# Editing a minibinder against Myroides Immunity protein 22

Target, Immunity protein 22 from Myroides (possibly a single domain): MEKIHVWIGTFSGTEEEFNAYFEIDKKRVELGIGGSQFDRDIGINWYDDDHIGVYWTSDHNLLRHVVDEVIGSKETLEEIYKDCLSKGLVSANAMIYYFDDDIDVVSDNSLSLGLFYIGKYEL

Starting minibinder, 65 residues: NDLDDRLERRPDPELSRIEAAAVRAFRERFGGPDARPAFVAFVRVLRALFRGRRRRRRLLRRLAQ

Computed backbone of the complex, before any changes:
């Protein structure tokens, strides 16, 4: 079973800026340096769109409501919520999840988008 | 063509919201201590249905008949 990686936090830009974070540059992919800023932030060349889920809203929301946008089991969502609290998060407006067994995210890697890496989980 | 198809793929926030809602509904209706294998299977099927362009078109045609 693939593990799910989760990032949660606050992104204050526009919807267009949020979407641009994931835009792929063909020349960068060909050079092997990461096609999108998301790819570069997590140390891969080209994310699989079939493995990614995203959430963004213009207003802050309760942390639990943002966590509930992850497609994990109830037990996994509770783990994510507790891990968010341990990082000092109390509200958020953005979340990214990504299925991959092979990426290793160092604990201090936050996305340049402004989201914190929360952890790697079973579904 | 496969490269071009992948380069045009981008996260779809509306699809993500729809998937989250479906998963949430499943968790509410099929809960219990032994429900995790069924949950995993549901998520796998859901992602195959909504993320595959060919499967998505087939599903939409059946719903529109």
């Amino acid at each position: 079973m693939e593990k799910i990686h989760v990032w949660i936090g606050t992104f204050s830009g526009t919807e267009e800026e949020f979407n641009a974070y994931f835009e792929i540059d063909k020349k960068r992919v060909e050079l092997g340096i990461g096609g999108s800023q998301f790819d570069r932030d997590i140390g891969i060349n080209w994310y699989d769109d079939d493995h990614i889920g995203v959430y963004w809203t213009s207003d802050h929301n309760l942390l639990r409501h943002v966590v509930d946008e992850v497609i994990g089991s109830k037990e996994t969502l509770e783990e994510i919520y507790k891990d968010c609290l341990s990082k000092g998060l109390v509200s958020a407006n953005a979340m990214i999840y990504y299925f991959d067994d092979d990426i290793d995210v160092v604990s201090d890697n936050s996305l340049s988008l402004g989201l914190f890496y929360i952890g790697k989980y079973e579904l | 063509n496969d490269l071009d198809d992948r380069l045009e793929r981008r996260p779809d926030p509306e699809l993500s919201r729809i998937e989250a809602a479906a998963v949430r509904a499943f968790r509410e209706r099929f809960g219990g201590p032994d429900a995790r294998p069924a949950f995993v299977a549901f998520v796998r099927v859901l992602r195959a249905l909504f993320r595959g362009r060919r499967r998505r078109r087939r599903l939409l045609r059946r719903l529109a008949q």

The binder's first loop and second helix lie against target Phe22, Tyr47, Ile52, Val54 and Ile71. Its third helix meets target Gly72, Ser73 and Leu123 and brings arginines to the target's acidic Asp49 and Asp50. All structures and changes in binding here are computed, not measured. Target residues are marked as such, and all others belong to the binder.

1. Aspartate in place of Arg10 leaves predicted binding about the same. The loop arginine rests against target Glu23, whereas aspartate only grazes target Tyr47 and Asp49. A new salt bridge from Arg9 to target Asp48 may help compensate. The starting design remains the current lead.

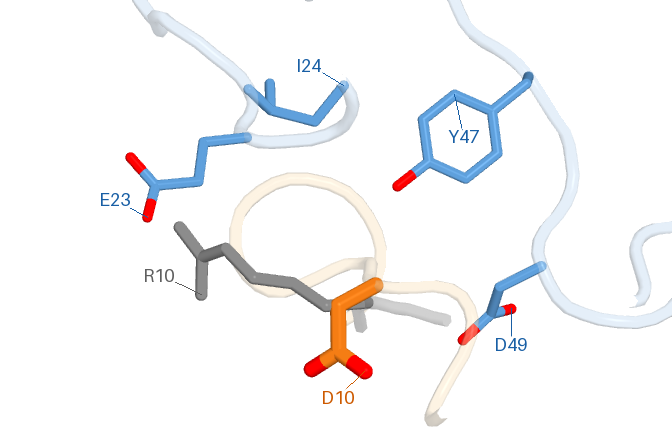
Aspartate (orange) in place of Arg10 (gray), with target Glu23, Ile24, Tyr47 and Asp49 in blue. Here and below, any dashes link polar atoms that lie close in one sampled model; the text goes by what most predictions agree on, which may be fewer bonds.

2. Lysine in place of Glu19 makes no clear difference in silico and is not kept. Both side chains merely brush target Ile71 and Tyr97 from the second helix, with lysine also skimming target Ile52. Neither charge seems to offer much to these largely nonpolar neighbors.

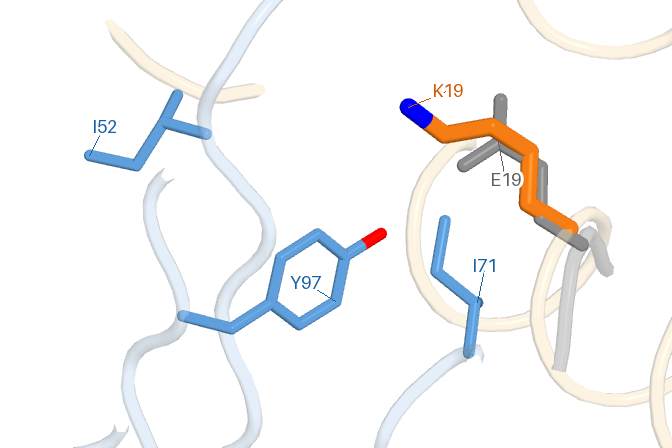
Lysine in place of Glu19, with target Ile52, Ile71 and Tyr97.

3. Phenylalanine in place of Ser16 is expected to reduce affinity and is dropped. Serine, in the second helix, hydrogen-bonds to the backbone of target Val54. A phenyl ring cannot make that bond, a plausible cause, although the variant cannot be placed reliably.

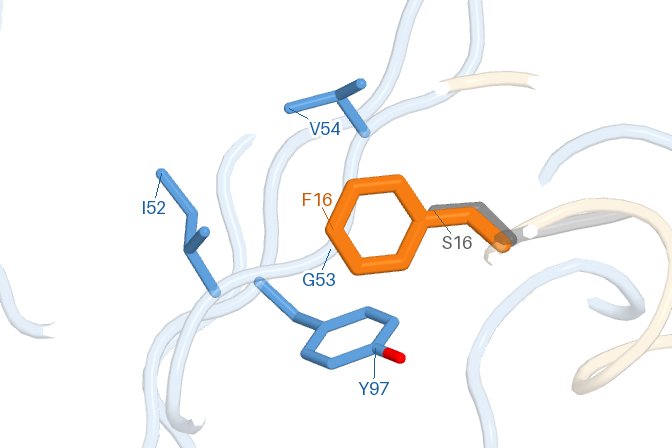
Phenylalanine in place of Ser16, with target Ile52, Gly53, Val54 and Tyr97.

4. With leucine in place of Arg10, predicted affinity holds level and the current lead stands. Leucine lies against target Glu23 as arginine does, suggesting that a positive charge is dispensable here.

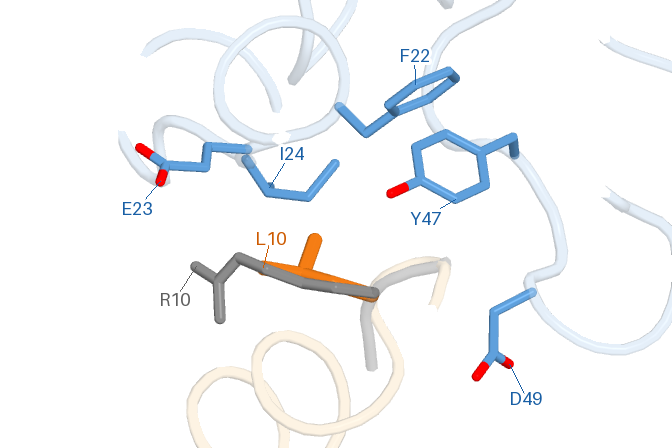
Leucine in place of Arg10, with target Phe22, Glu23 and Ile24.

5. Lysine in place of Val43 brings a large predicted loss and is discarded. Valine, in the third helix, makes a hydrophobic contact with target Leu123. The variant has no dependable pose, but a long, charged side chain probably fits this nonpolar spot poorly.

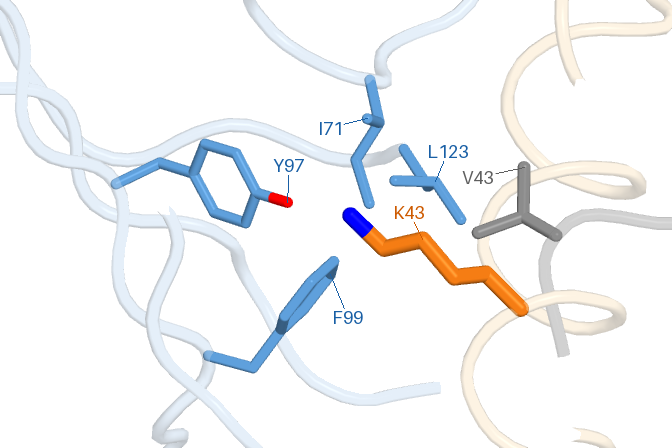
Lysine in place of Val43, overlaid on the earlier design's pose, with target Ile71, Tyr97, Phe99 and Leu123.

6. Lysine in place of Arg44 is predicted to boost binding, and this variant becomes the current lead. The third-helix arginine hardly reaches target Met1, and lysine has no lasting target partner. Far along the chain, Arg10 gains contact with target Ile24, but the local contacts do not explain the improvement.

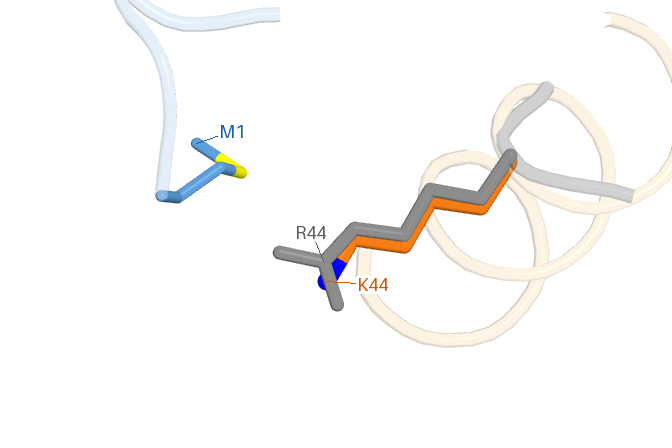
Lysine in place of Arg44, with target Met1.

7. Alanine in place of Leu7 underperforms the current lead in silico and is set aside. From the first helix, leucine leans on target Lys26 and Trp46, while alanine reaches only the lysine. Losing nonpolar contact with the tryptophan is a likely cost, though contacts also shift elsewhere.

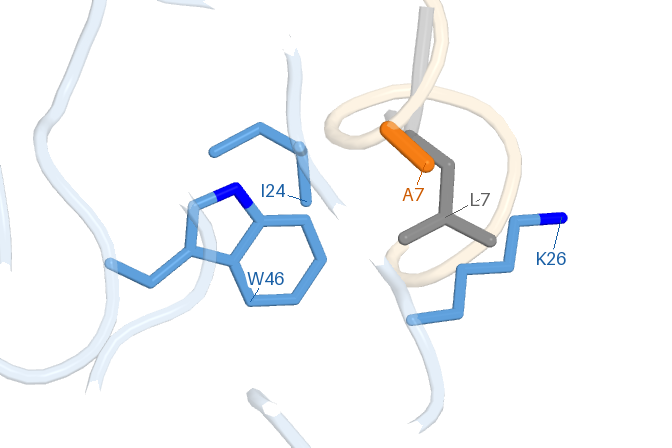
Alanine in place of Leu7, with target Ile24, Lys26 and Trp46.

8. This round puts tyrosine in place of Arg9, a predicted loss that is not carried forward. The loop arginine sits against target Asp49, whereas tyrosine only skims target Phe22, Glu23, Ile24 and Tyr47. A positive side chain may better suit the acidic patch.

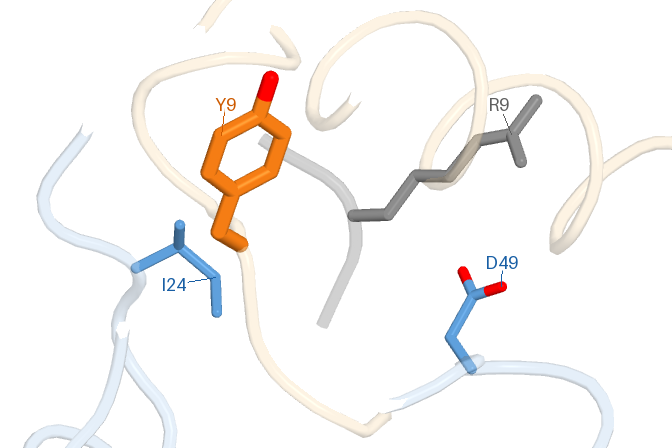
Tyrosine in place of Arg9, with target Ile24 and Asp49.

9. Tyrosine in place of Val40 is expected to reduce affinity sharply, so valine stays. In the current lead, this third-helix residue rests on target Met1. The larger ring may crowd the target's chain ends, though without a trustworthy pose this is conjecture.

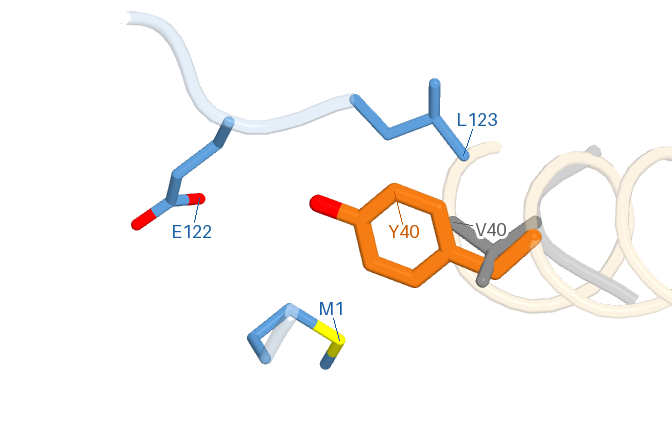
Tyrosine in place of Val40, with target Met1, Glu122 and Leu123.

10. Tryptophan in place of Ser16 is predicted to diminish binding greatly and is rejected. The ring spreads over target Ile52, Gly53 and Val54, but the backbone hydrogen bond disappears. Pro11 also loses target Ile52, and Pro13 loses target Val54, suggesting that the bulk displaces its neighbors.

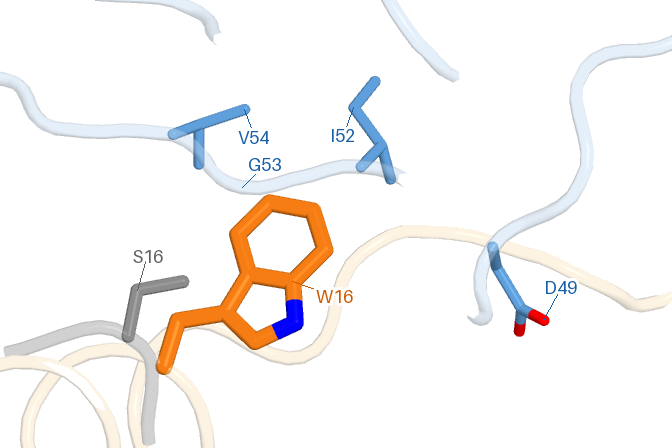
Tryptophan in place of Ser16, with target Asp49, Ile52, Gly53 and Val54.

11. Arginine in place of Pro11 underperforms by a wide margin in silico and is dropped. The loop proline nestles among target Phe22, Tyr47, Ile52 and Val54. Arginine retains only the phenylalanine and valine, and Arg9 and Arg10 lose contacts too. Proline probably both fills this hydrophobic patch and holds the loop in shape.

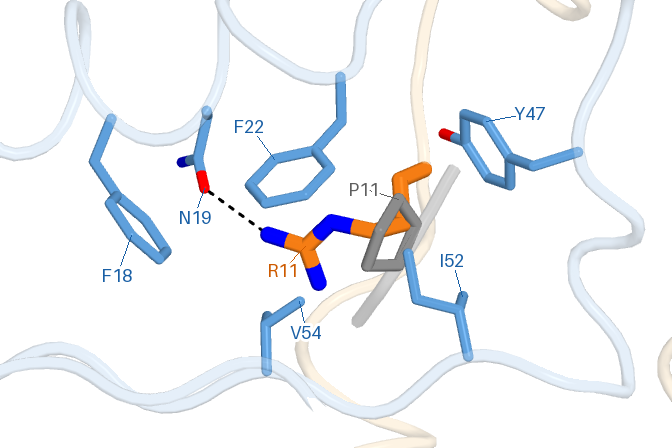
Arginine in place of Pro11, with target Phe22, Tyr47, Ile52 and Val54.

12. Methionine in place of Glu19 yields a predicted gain and joins Lys44 in the current lead. It settles against target Ile71, which glutamate only brushes, while Arg47 gives up its contact there. Since lysine made no clear difference, nonpolar character seems to matter more than simply removing the negative charge.

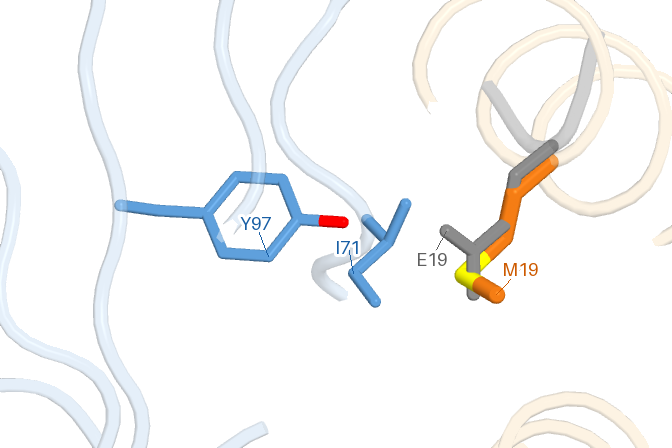
Methionine in place of Glu19, with target Ile71 and Tyr97.

13. Serine in place of Phe39 produces a steep predicted loss and is not kept. The third-helix ring lies over target Gly72 and Ser73, while serine finds no stable contact. The ring may brace the wider interface, since the salt bridge from Arg24 to target Glu69 and the contact of Met19 with target Ile71 also vanish.

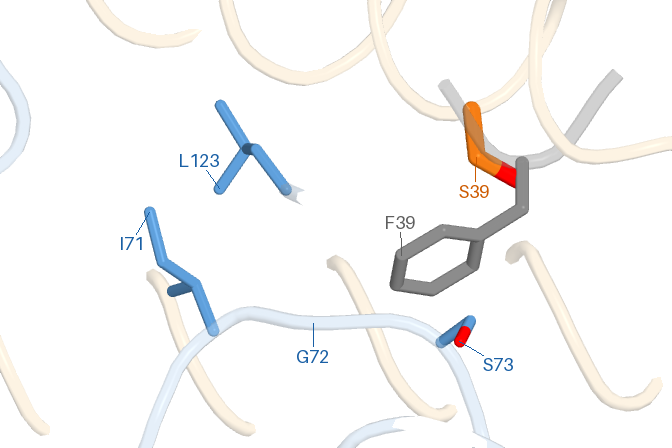
Serine in place of Phe39, with target Ile71, Gly72, Ser73 and Leu123.

14. Glycine in place of Ser16 is expected to reduce affinity substantially, leaving the current lead unchanged. Glycine forfeits the hydrogen bond to target Val54, makes no persistent contact and may loosen the helix. Small size alone appears insufficient here.

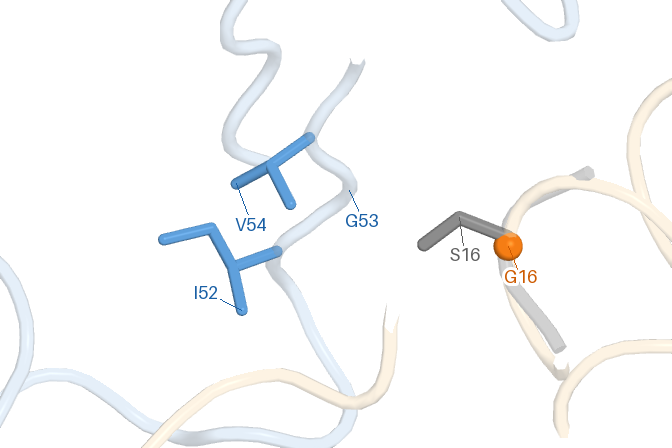
Glycine in place of Ser16, with target Ile52, Gly53 and Val54.

15. Aspartate in place of Ser16 is expected to enhance affinity and enters the current lead. It preserves the hydrogen bond to the backbone of target Val54 and adds contact with target Gly53. Elsewhere, Arg10 gains a salt bridge to target Glu23, and Arg47 replaces Met19 against target Ile71. A compact hydrogen-bond acceptor seems to suit this strand, consistent with the results for phenylalanine, tryptophan and glycine.

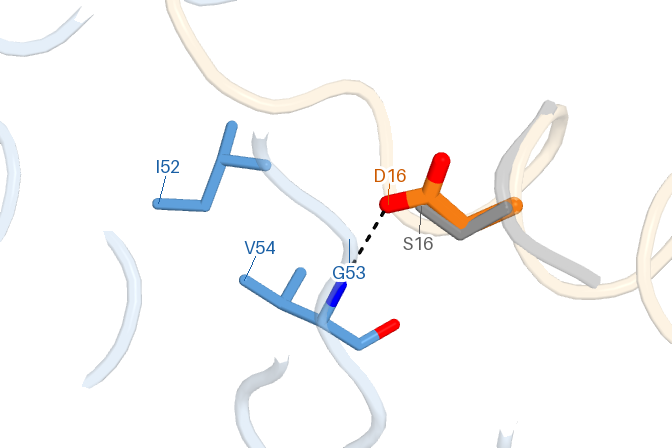
Aspartate in place of Ser16, with target Ile52, Gly53 and Val54.

16. Phenylalanine in place of Leu7 roughly matches the current lead in silico, so leucine stays. The ring keeps target Lys26 and Trp46 and also reaches target Val29. Taken with the alanine result, this suggests that reaching the tryptophan matters and further bulk adds little.

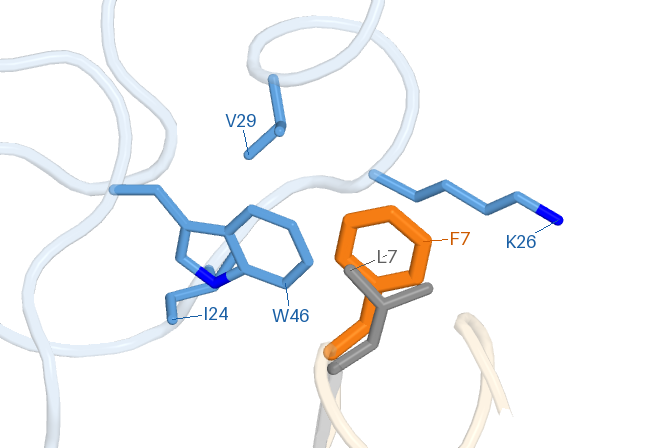
Phenylalanine in place of Leu7, with target Lys26, Val29 and Trp46.

17. Alanine in place of Arg51 has little predicted effect on binding and is not adopted. This third-helix position still touches target Asp50 but loses its salt bridge. A new one between Arg54 and target Asp49 may make up the difference.

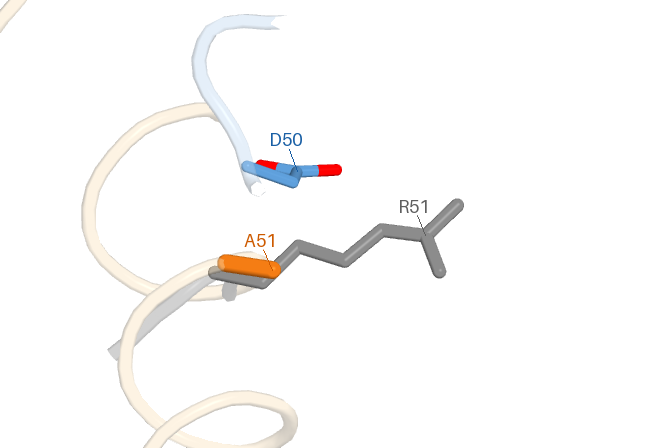
Alanine in place of Arg51, with target Asp50.

18. With alanine in place of Pro33, modelled affinity is essentially unchanged, and proline is retained. Early in the third helix, proline scarcely meets target Glu75, whereas alanine hydrogen-bonds to it through the binder's backbone. Competition from water may leave that bond worth little.

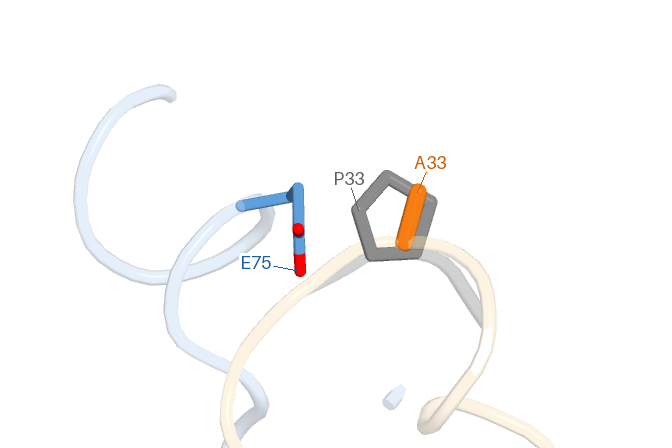
Alanine in place of Pro33, with target Glu75.

The best design overall carries aspartate in place of Ser16, methionine in place of Glu19 and lysine in place of Arg44, for a large predicted gain over the start.

Final sequence: NDLDDRLERRPDPELDRIMAAAVRAFRERFGGPDARPAFVAFVKVLRALFRGRRRRRRLLRRLAQ

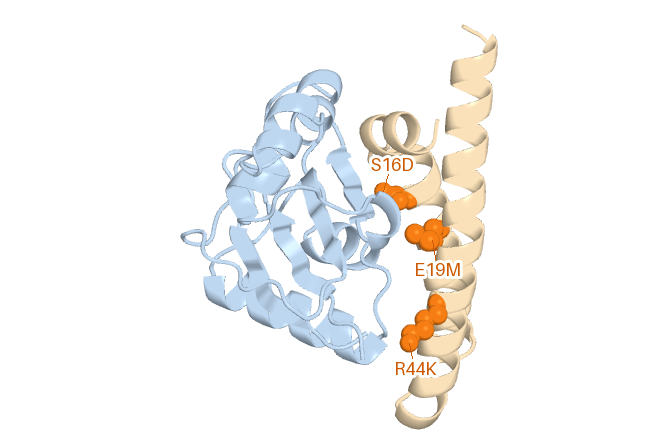
The final complex, with the target pale blue, the binder pale orange and the changed side chains as orange spheres.

The predictions favor a compact side chain at binder position 16 that hydrogen-bonds to the backbone of target Val54, with aspartate the best of those tried. They also favor well-fitted nonpolar residues: Pro11 in the patch around target Phe22, Phe39 over target Gly72 and Ser73, Val40 and Val43 by target Leu123, and leucine or phenylalanine at position 7 against target Trp46. Met19 is preferred near target Ile71, although that contact does not persist, and Lys44 is preferred for no evident structural reason.

Arginines line the target's acidic residues, with Arg9 favored over tyrosine, while Arg10 and Arg51 tolerate the replacements tried. The edits to avoid, by these predictions, are aromatic bulk at 16 or 40, glycine at 16, long positive side chains at 11 or 43, and small side chains at 7 or 39.